Tuning an antibody against a Salmonella beta strand repeat

A leucine near the end of the target chain sat in the middle of the modelled binding site, its greasy side chain within reach of both antibody chains. Beside it lay a glutamate, with a run of aspartates earlier in the sequence and a short, glycine-rich tail just after. The target was a segment of an autotransporter-associated beta strand repeat-containing protein from Salmonella enterica, and the binder was an antibody Fv.

Target sequence: STLELNTGGDFDNAISGSGQVVKSGDKTLTLSGSNTYTGGTTISGGTLVASNVEALGTGDVTDDAVLELNTGG

Starting design: VH: EVQLLESGGGLVQPGGSLRLSCAASGFTFSDDAMNWVRQAPGKGLEWVSSIYTYRDSTYYADSLKGRFTISRDNSKNTLYLQMNSLRAEDTAVYYCARLLSPTRLIWGQGTLVTVSS VL: QSVLTQPPSASGTPGQRVTISCTGTSSDIDLRLGVSWYQQLPGTAPKLLIYGNNKRPSGVPNRFSGSKSGTSASLAISGLRSEDFADYYCGTLGLYSSAIVFGGGTRLEIK

Here is the predicted structure of the unmutated complex.
């Protein structure tokens, strides 16, 4: 299954399960939750900000758009 | 055609300062994350700094120890790197680079900074 | 700190196929955030060859290809030509460091 997020802003709810997350649209989305989903992350537009090391779950990131890491570095 | 043109390099004494500029054209500058990457003579590529579009967040390599500041002026389509307290090990070609996706960098031509007594 | 390991050199003859490896060696560098490859011809700026592990930008010949398995990525160059003499760098993101990380580079010699 796929969770598509296209509204921008801060998303701090936990995302879990075997599905994937798709960031779409031209807005900036910040993922701040501690996420466990395993199906990977696709960034198809705008910017996705990962605000912690667990924000992207455990799968690979597939991308046509920008990933910003704000994980403490 | 996308173009990134760096300027402001030159010879400077240790402890001195320089400001590098990168003039951008051919894309919507305010939409893209921008970077500085440097390469010392005969050495590999070293990421220096990034500035992103959301809240102009900035990130720096640990090796800079707070001596460099990245900034941008969207009204002039220009990226800057202010370099202070320069040291001999900062001698390098400095590249402006446009970030399109994770590690998908499009590079300018580079400008040489030489730090020597 | 974060390390992305490449062999310092590789060689081949015209027409051959060579591969250049790139291995993440720490938890910060596990390559899940994507791998890119850059070609740097002598005296020039780096040029993007491969992004997203295996995608070619417009204008890059299909004799350049990329792949990833686990924490190791590979650039393959088939049909080697004398103009392929260059340094090749892999790049990725360090998840914990929030840094762009490059490999040390591989000098490809064409014999």
């Amino acid at each position: 299954s796929t969770l598509e997020l296209n509204t921008g802003g801060d998303f701090d709810n936990a995302i879990s399960g075997s599905g994937q997350v798709v960031k779409s649209g031209d807005k900036t989305l910040t993922l701040s939750g501690s996420n466990t989903y395993t199906g990977g992350t696709t960034i198809s537009g705008g910017t996705l900000v990962a605000s912690n090391v667990e924000a992207l779950g455990t799968g690979d990131v597939t991308d046509d758009a920008v990933l910003e890491l704000n994980t403490g570095g | 055609e996308v173009q990134l043109l760096e300027s402001g390099g030159g010879l400077v004494q240790p402890g001195g300062s320089l400001r590098l500029s990168c003039a951008a054209s051919g894309f919507t500058f305010s939409d893209d994350a921008m970077n500085w990457v440097r390469q010392a003579p005969g050495k590999g590529l070293e990421w220096v700094s990034s500035i992103y579009t959301y809240r102009d967040s900035t990130y720096y390599a640990d090796s800079l120890k707070g001596r460099f500041t990245i900034s941008r002026d969207n009204s002039k389509n220009t990226l800057y790197l202010q370099m202070n307290s320069l040291r001999a090990e900062d001698t390098a070609v400095y590249y402006c680079a446009r970030l399109l996706s994770p590690t998908r960098l499009i590079w300018g031509q580079g400008t040489l900074v030489t730090v020597s007594s | 700190q974060s390390v992305l390991t490449q062999p310092p050199s590789a060689s081949g003859t015209p027409g051959q196929r060579v591969t250049i490896s790139c291995t993440g060696t720490s938890s910060d560098i596990d390559l899940r955030l994507g791998v890119s490859w850059y070609q740097q011809l002598p005296g020039t700026a780096p040029k993007l060859l491969i992004y997203g592990n295996n995608k070619r930008p417009s204008g890059v010949p299909n004799r350049f290809s990329g792949s990833k398995s686990g924490t190791s990525a590979s650039l393959a160059i088939s049909g080697l030509r004398s103009e392929d003499f260059a340094d090749y760098y892999c790049g990725t993101l360090g998840l914990y460091s929030s840094a762009i990380v490059f490999g040390g580079g591989t000098r490809l010699e064409i014999k």

Every structure and outcome here was computed rather than measured, so the effects are plausible predictions that remain untested. Antibody residues are marked HC for the heavy chain or LC for the light chain, and unmarked residues belong to the target. Numbering runs sequentially along each chain and follows no antibody scheme. Each step was made on the working design, meaning the best one so far, and judged against it.

Step 1. HC S101L replaced a serine in CDR-H3 that hydrogen-bonded to the target's D63 and rested against D63 and A65. By the model, the variant was far less likely to bind, and the serine stayed. No reliable pose emerged, so there were no new contacts to inspect. A bulky, nonpolar leucine may have fitted poorly beside this acidic stretch.

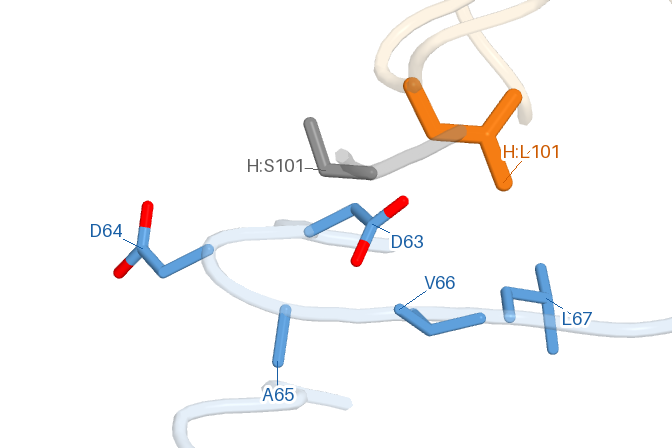
HC S101L, with the old side chain in gray, the new one in orange and target residues D63 through L67 in blue. In every panel, a dashed line is a polar contact in that particular model; a bond that most other predictions lack is treated as absent in the text.

Step 2. LC G94V added a branched side chain in CDR-L3, where glycine had only grazed L69. The model rated this more likely to bind, and it became the working design. Valine hardly reached L69 either, but the heavy chain's contacts shifted: HC T53 and the backbone of HC Y54 gained hydrogen bonds to E68, while HC Y59 lost its own, and some packing on V66 and T28 disappeared. The benefit was probably indirect, perhaps from stiffening a flexible loop.

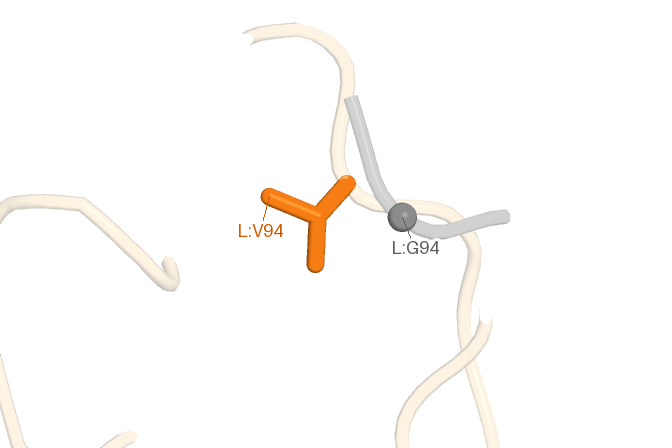
LC G94V, with no target residue near enough to be drawn.

Step 3. HC P102K put lysine in place of a CDR-H3 proline that leaned on D63. Predicted binding became more likely, and the substitution was kept. Lysine formed a salt bridge with D64 and backbone hydrogen bonds with D63, although HC S101 lost its bond to D63. Both the positive charge and the backbone NH, which proline lacks, plausibly suited this acidic turn.

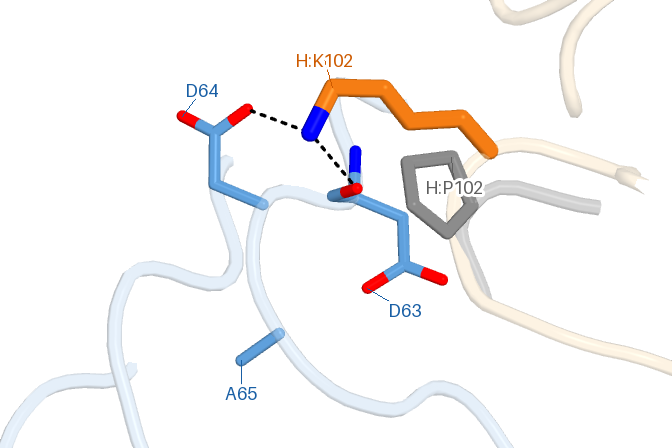
HC P102K beside target residues D63, D64 and A65.

Step 4. LC Y96I exchanged a CDR-L3 tyrosine lying against V53 for isoleucine. The result was about as likely to bind, by the model, and was not adopted. Isoleucine still covered V53, and LC R32 picked up a contact with D60. Either side chain apparently offered enough nonpolar surface for the target's valine.

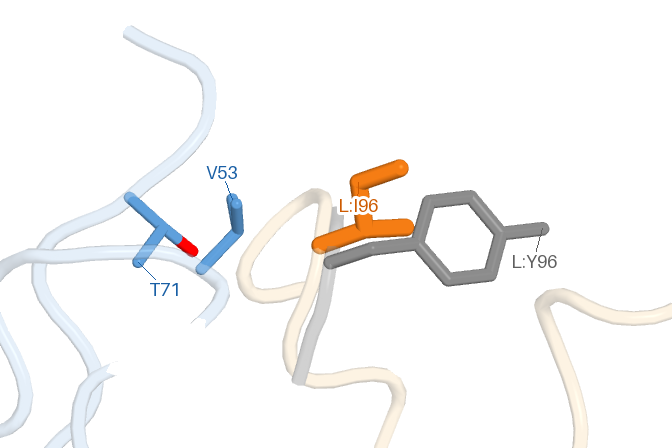
LC Y96I with target residues V53 and T71.

Step 5. HC Y52A removed a CDR-H2 ring that lay across E68 and L69. This left the antibody far less likely to bind in the model, so the working design stood. Alanine scarcely reached E68 and no longer touched L69, suggesting that the position needed a large side chain to span the gap to the target strand.

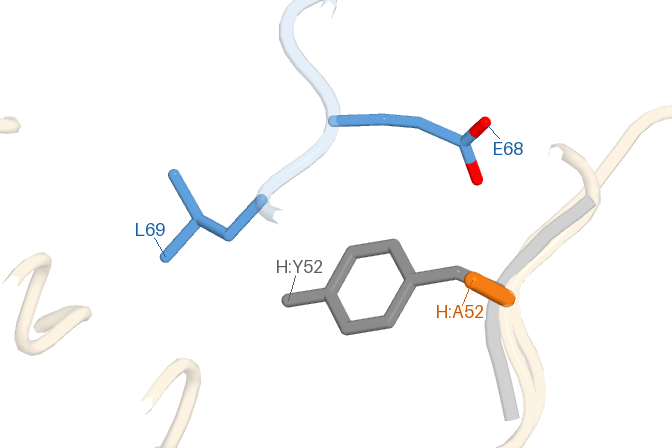
HC Y52A with target residues E68 and L69.

Step 6. HC Y52W and HC T103S came together, changing the same tyrosine over E68 and L69 and a CDR-H3 threonine with no lasting target contact. The model judged the pair far more likely to bind, and both entered the working design. Tryptophan covered the same target residues, while serine hydrogen-bonded to D63 through its side chain and backbone. HC Y54 gained a backbone bond to N70, HC Y59 traded its bond to N70 for one to G72, and HC K102 lost its bonds to D63. A broader ring and a new polar anchor could each have helped, but their shares could not be separated.

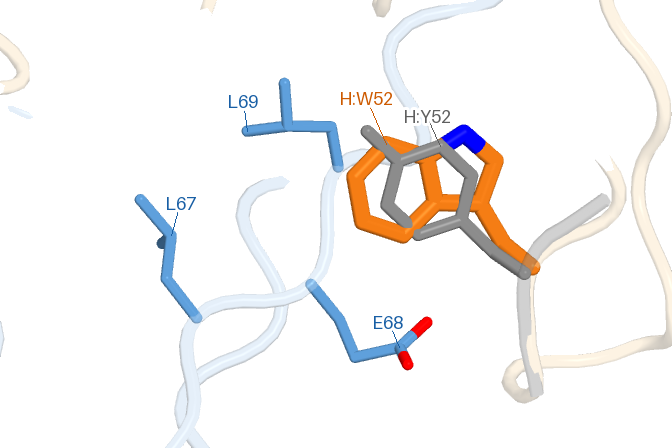
HC Y52W with target residues L67, E68 and L69.

Step 7. LC S98D placed a charge in CDR-L3, where serine touched L69 and hydrogen-bonded to both the side chain and backbone of T71. Binding was predicted to be far less likely, and serine was retained. Aspartate actually bonded widely along the backbone from N70 to G73, but HC Y54 and HC Y59 lost backbone bonds in that same stretch. It may have drawn the tail away from the heavy chain, or paid too high a price for shedding water.

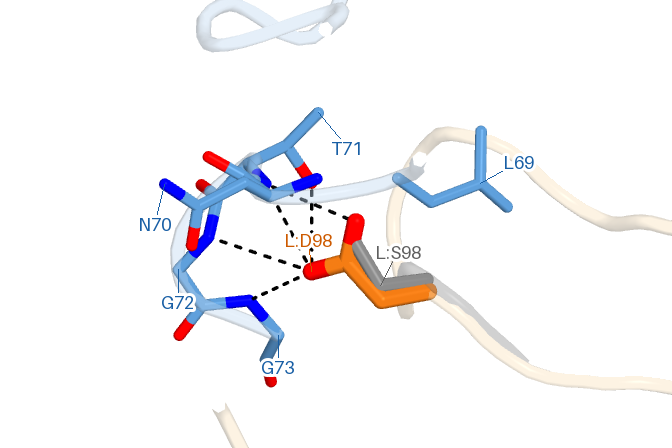
LC S98D alongside target residues L69 through G73.

Step 8. HC A33M lengthened a CDR-H1 alanine that just brushed E68. The modelled likelihood of binding was essentially unchanged, and alanine stayed. Methionine found no steady partner on the target, while a hydrogen bond to N70 passed from HC Y54 to HC Y59. The extra length seemed to add nothing useful at the interface.

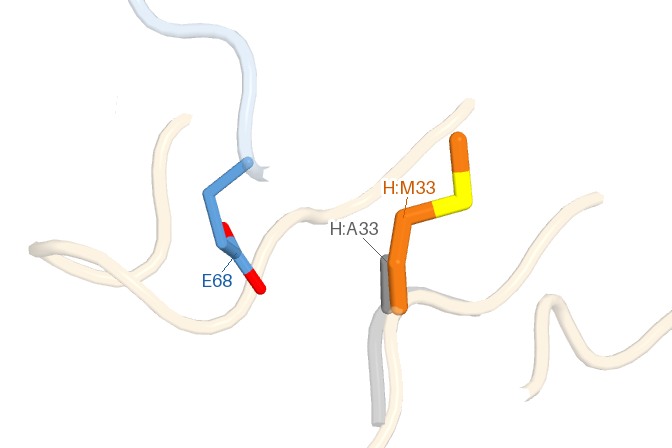
HC A33M near target residue E68.

Step 9. LC L93F substituted phenylalanine for a CDR-L3 leucine nestled against L69. By the model, the two versions were about equally likely to bind, so leucine remained. The ring made the same contact, which suggested that this spot could accommodate hydrophobic side chains of different shapes.

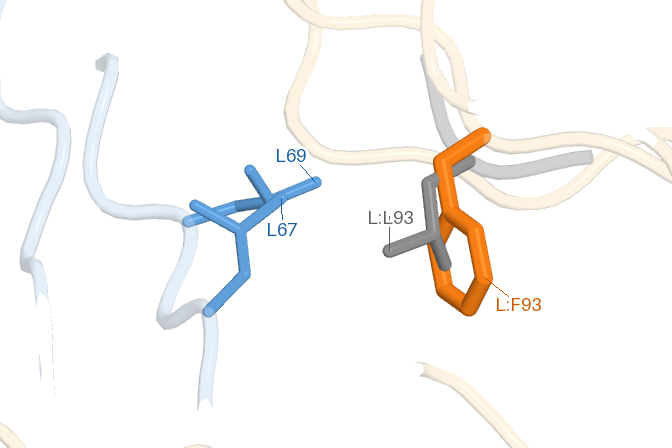
LC L93F with target residues L67 and L69.

Step 10. HC Y54G stripped the side chain from a CDR-H2 tyrosine that pressed on V49 and N70 and used its backbone to bond with E68 and N70. The variant came out far less likely to bind in the model and was dropped. Glycine held only the backbone bond to E68, and neighbouring HC T53 lost part of its contact with that glutamate. Lost packing and a floppier loop were both plausible causes.

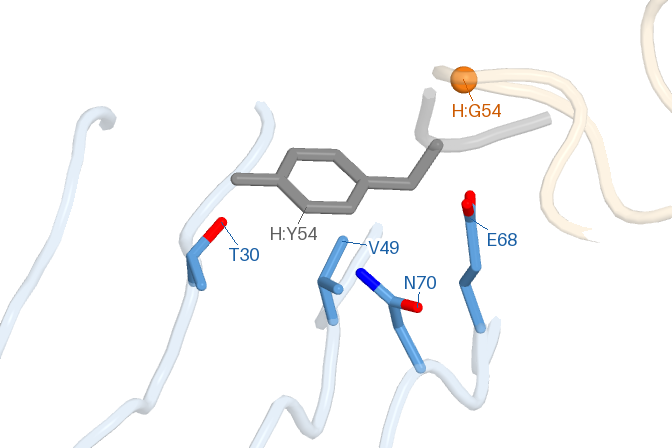
HC Y54G with target residues T30, V49, E68 and N70.

Step 11. HC W52Y and HC K102P restored two starting residues. The tryptophan had covered E68 and L69, while the lysine by now rested on D64 and shared a backbone hydrogen bond with A65. Together the reversions made binding far less likely, by the model, and neither was kept. Tyrosine still met E68 and L69, but proline only skimmed D63 and A65, and hydrogen bonds to the tail were lost or rearranged. Proline's inability to donate a backbone bond fitted step 3, though the smaller ring may also have contributed.

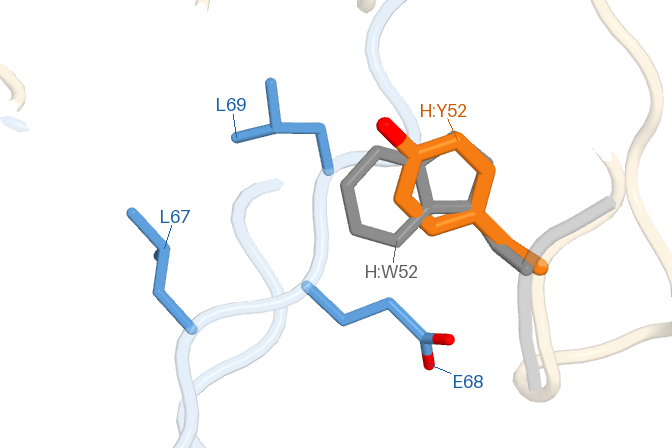
HC W52Y with target residues L67, E68 and L69.

Step 12. LC L33D swapped a CDR-L1 leucine, seated against L67 and L69, for aspartate. The model found this far less likely to bind, and leucine stayed. The antibody could no longer be placed on the target with confidence. Pushing a carboxylate against two leucines would probably have buried a charge with nothing to balance it.

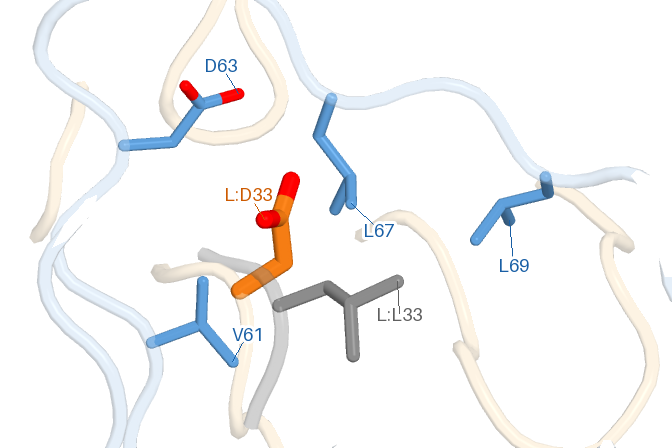
LC L33D with target residues V61, D63, L67 and L69.

Step 13. LC K55D reversed the charge of a CDR-L2 lysine that formed a salt bridge with D64. The design was less likely to bind, according to the model, and was set aside. Aspartate made no steady target contact. HC K102 took up a salt bridge with D64 but lost its backbone bond to A65, and HC S103 let go of D63. Repulsion between like charges probably unsettled this part of the interface.

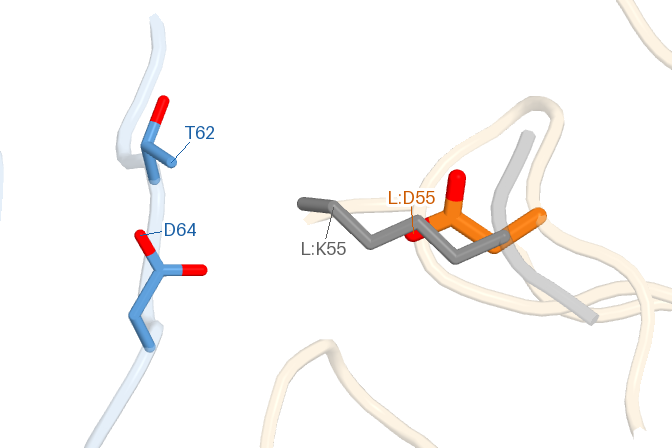
LC K55D near target residues T62 and D64.

Step 14. LC S98I put isoleucine in place of the serine that touched L69 and hydrogen-bonded to T71. The predicted chance of binding fell steeply, and the working design kept its serine. Isoleucine lay against L69 and T71 without any of those hydrogen bonds, and heavy chain bonds to N70 and T71 went too. Taken with step 7, this suggested a need for a small, uncharged, polar side chain.

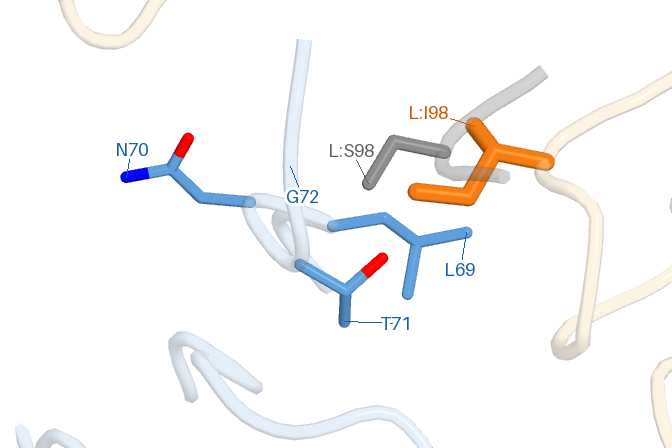
LC S98I alongside target residues L69 through G72.

Step 15. HC Y54N introduced asparagine where tyrosine packed against V49 and N70 and made backbone bonds to E68 and N70. By the model it was far less likely to bind, so tyrosine stayed. Asparagine kept the V49 contact and the E68 bond but lost N70, and CDR-H3 gave up contacts along D63 to A65. Since glycine had also fared badly, the large ring may have helped seat the heavy chain as a whole.

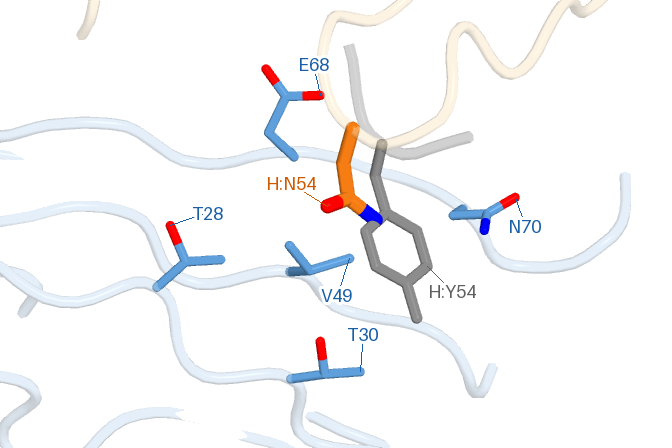
HC Y54N with target residues T28, T30, V49, E68 and N70.

Step 16. HC W52Y was paired with LC D28Y, changing the tryptophan over E68 and L69 and a CDR-L1 aspartate with no stable target contact. The combination was far less likely to bind in the model and was discarded. HC Y52 touched the same residues as tryptophan and LC Y28 found no steady partner, while HC Y54 and HC Y59 lost backbone bonds along the tail, as in step 11. That shared pattern pointed toward a role for tryptophan, although the reversion was never tested alone.

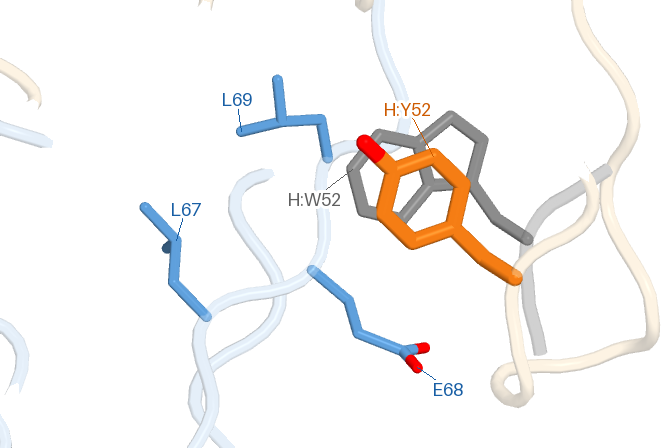
HC W52Y beside target residues L67, E68 and L69.

The best design overall was the one reached in step 6, carrying HC Y52W, HC P102K, HC T103S and LC G94V. By the model, it was far more likely to bind than the starting antibody, and its interface was predicted with confidence.

Final design: VH: EVQLLESGGGLVQPGGSLRLSCAASGFTFSDDAMNWVRQAPGKGLEWVSSIWTYRDSTYYADSLKGRFTISRDNSKNTLYLQMNSLRAEDTAVYYCARLLSKSRLIWGQGTLVTVSS VL: QSVLTQPPSASGTPGQRVTISCTGTSSDIDLRLGVSWYQQLPGTAPKLLIYGNNKRPSGVPNRFSGSKSGTSASLAISGLRSEDFADYYCGTLVLYSSAIVFGGGTRLEIK

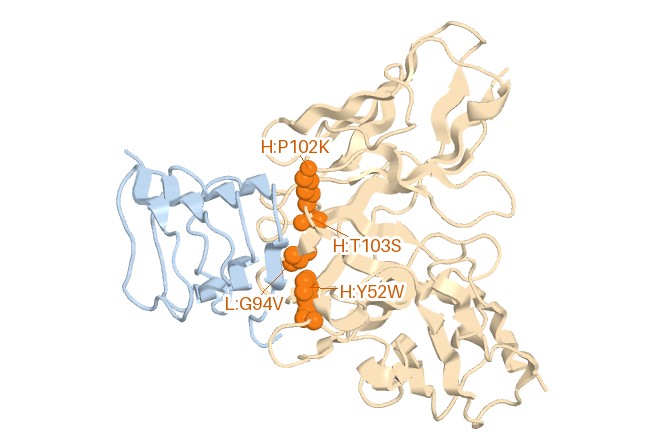
The whole final complex, with the target in pale blue, the binder in pale orange and the side chains that differ from the start as orange spheres.

For this target, the predictions favored a hydrophobic centre with polar anchors on either side. L69 was surrounded by LC L33, which also met L67, by leucine or phenylalanine at LC 93, and by a large aromatic at HC 52, probably best as tryptophan. Tyrosine was preferred at HC 54 over V49 and N70, with CDR-H2 backbone bonds holding E68. Valine beat glycine at LC 94 despite hardly touching the target.

Along the acidic stretch, the favored design paired LC K55 with D64 and HC S103 with D63, and had lysine in place of proline at HC 102. LC K68 bridged to D60 and LC R32 bonded to the backbone from L56 to V61, though neither was varied. At the tail, the predictions favored a small, neutral serine at LC 98 for T71, with HC Y59 bonding alongside. They argued against trimming the CDR-H2 rings, putting leucine at HC 101, making LC 98 acidic or greasy, and placing a negative charge opposite D64 or against the target's central leucines.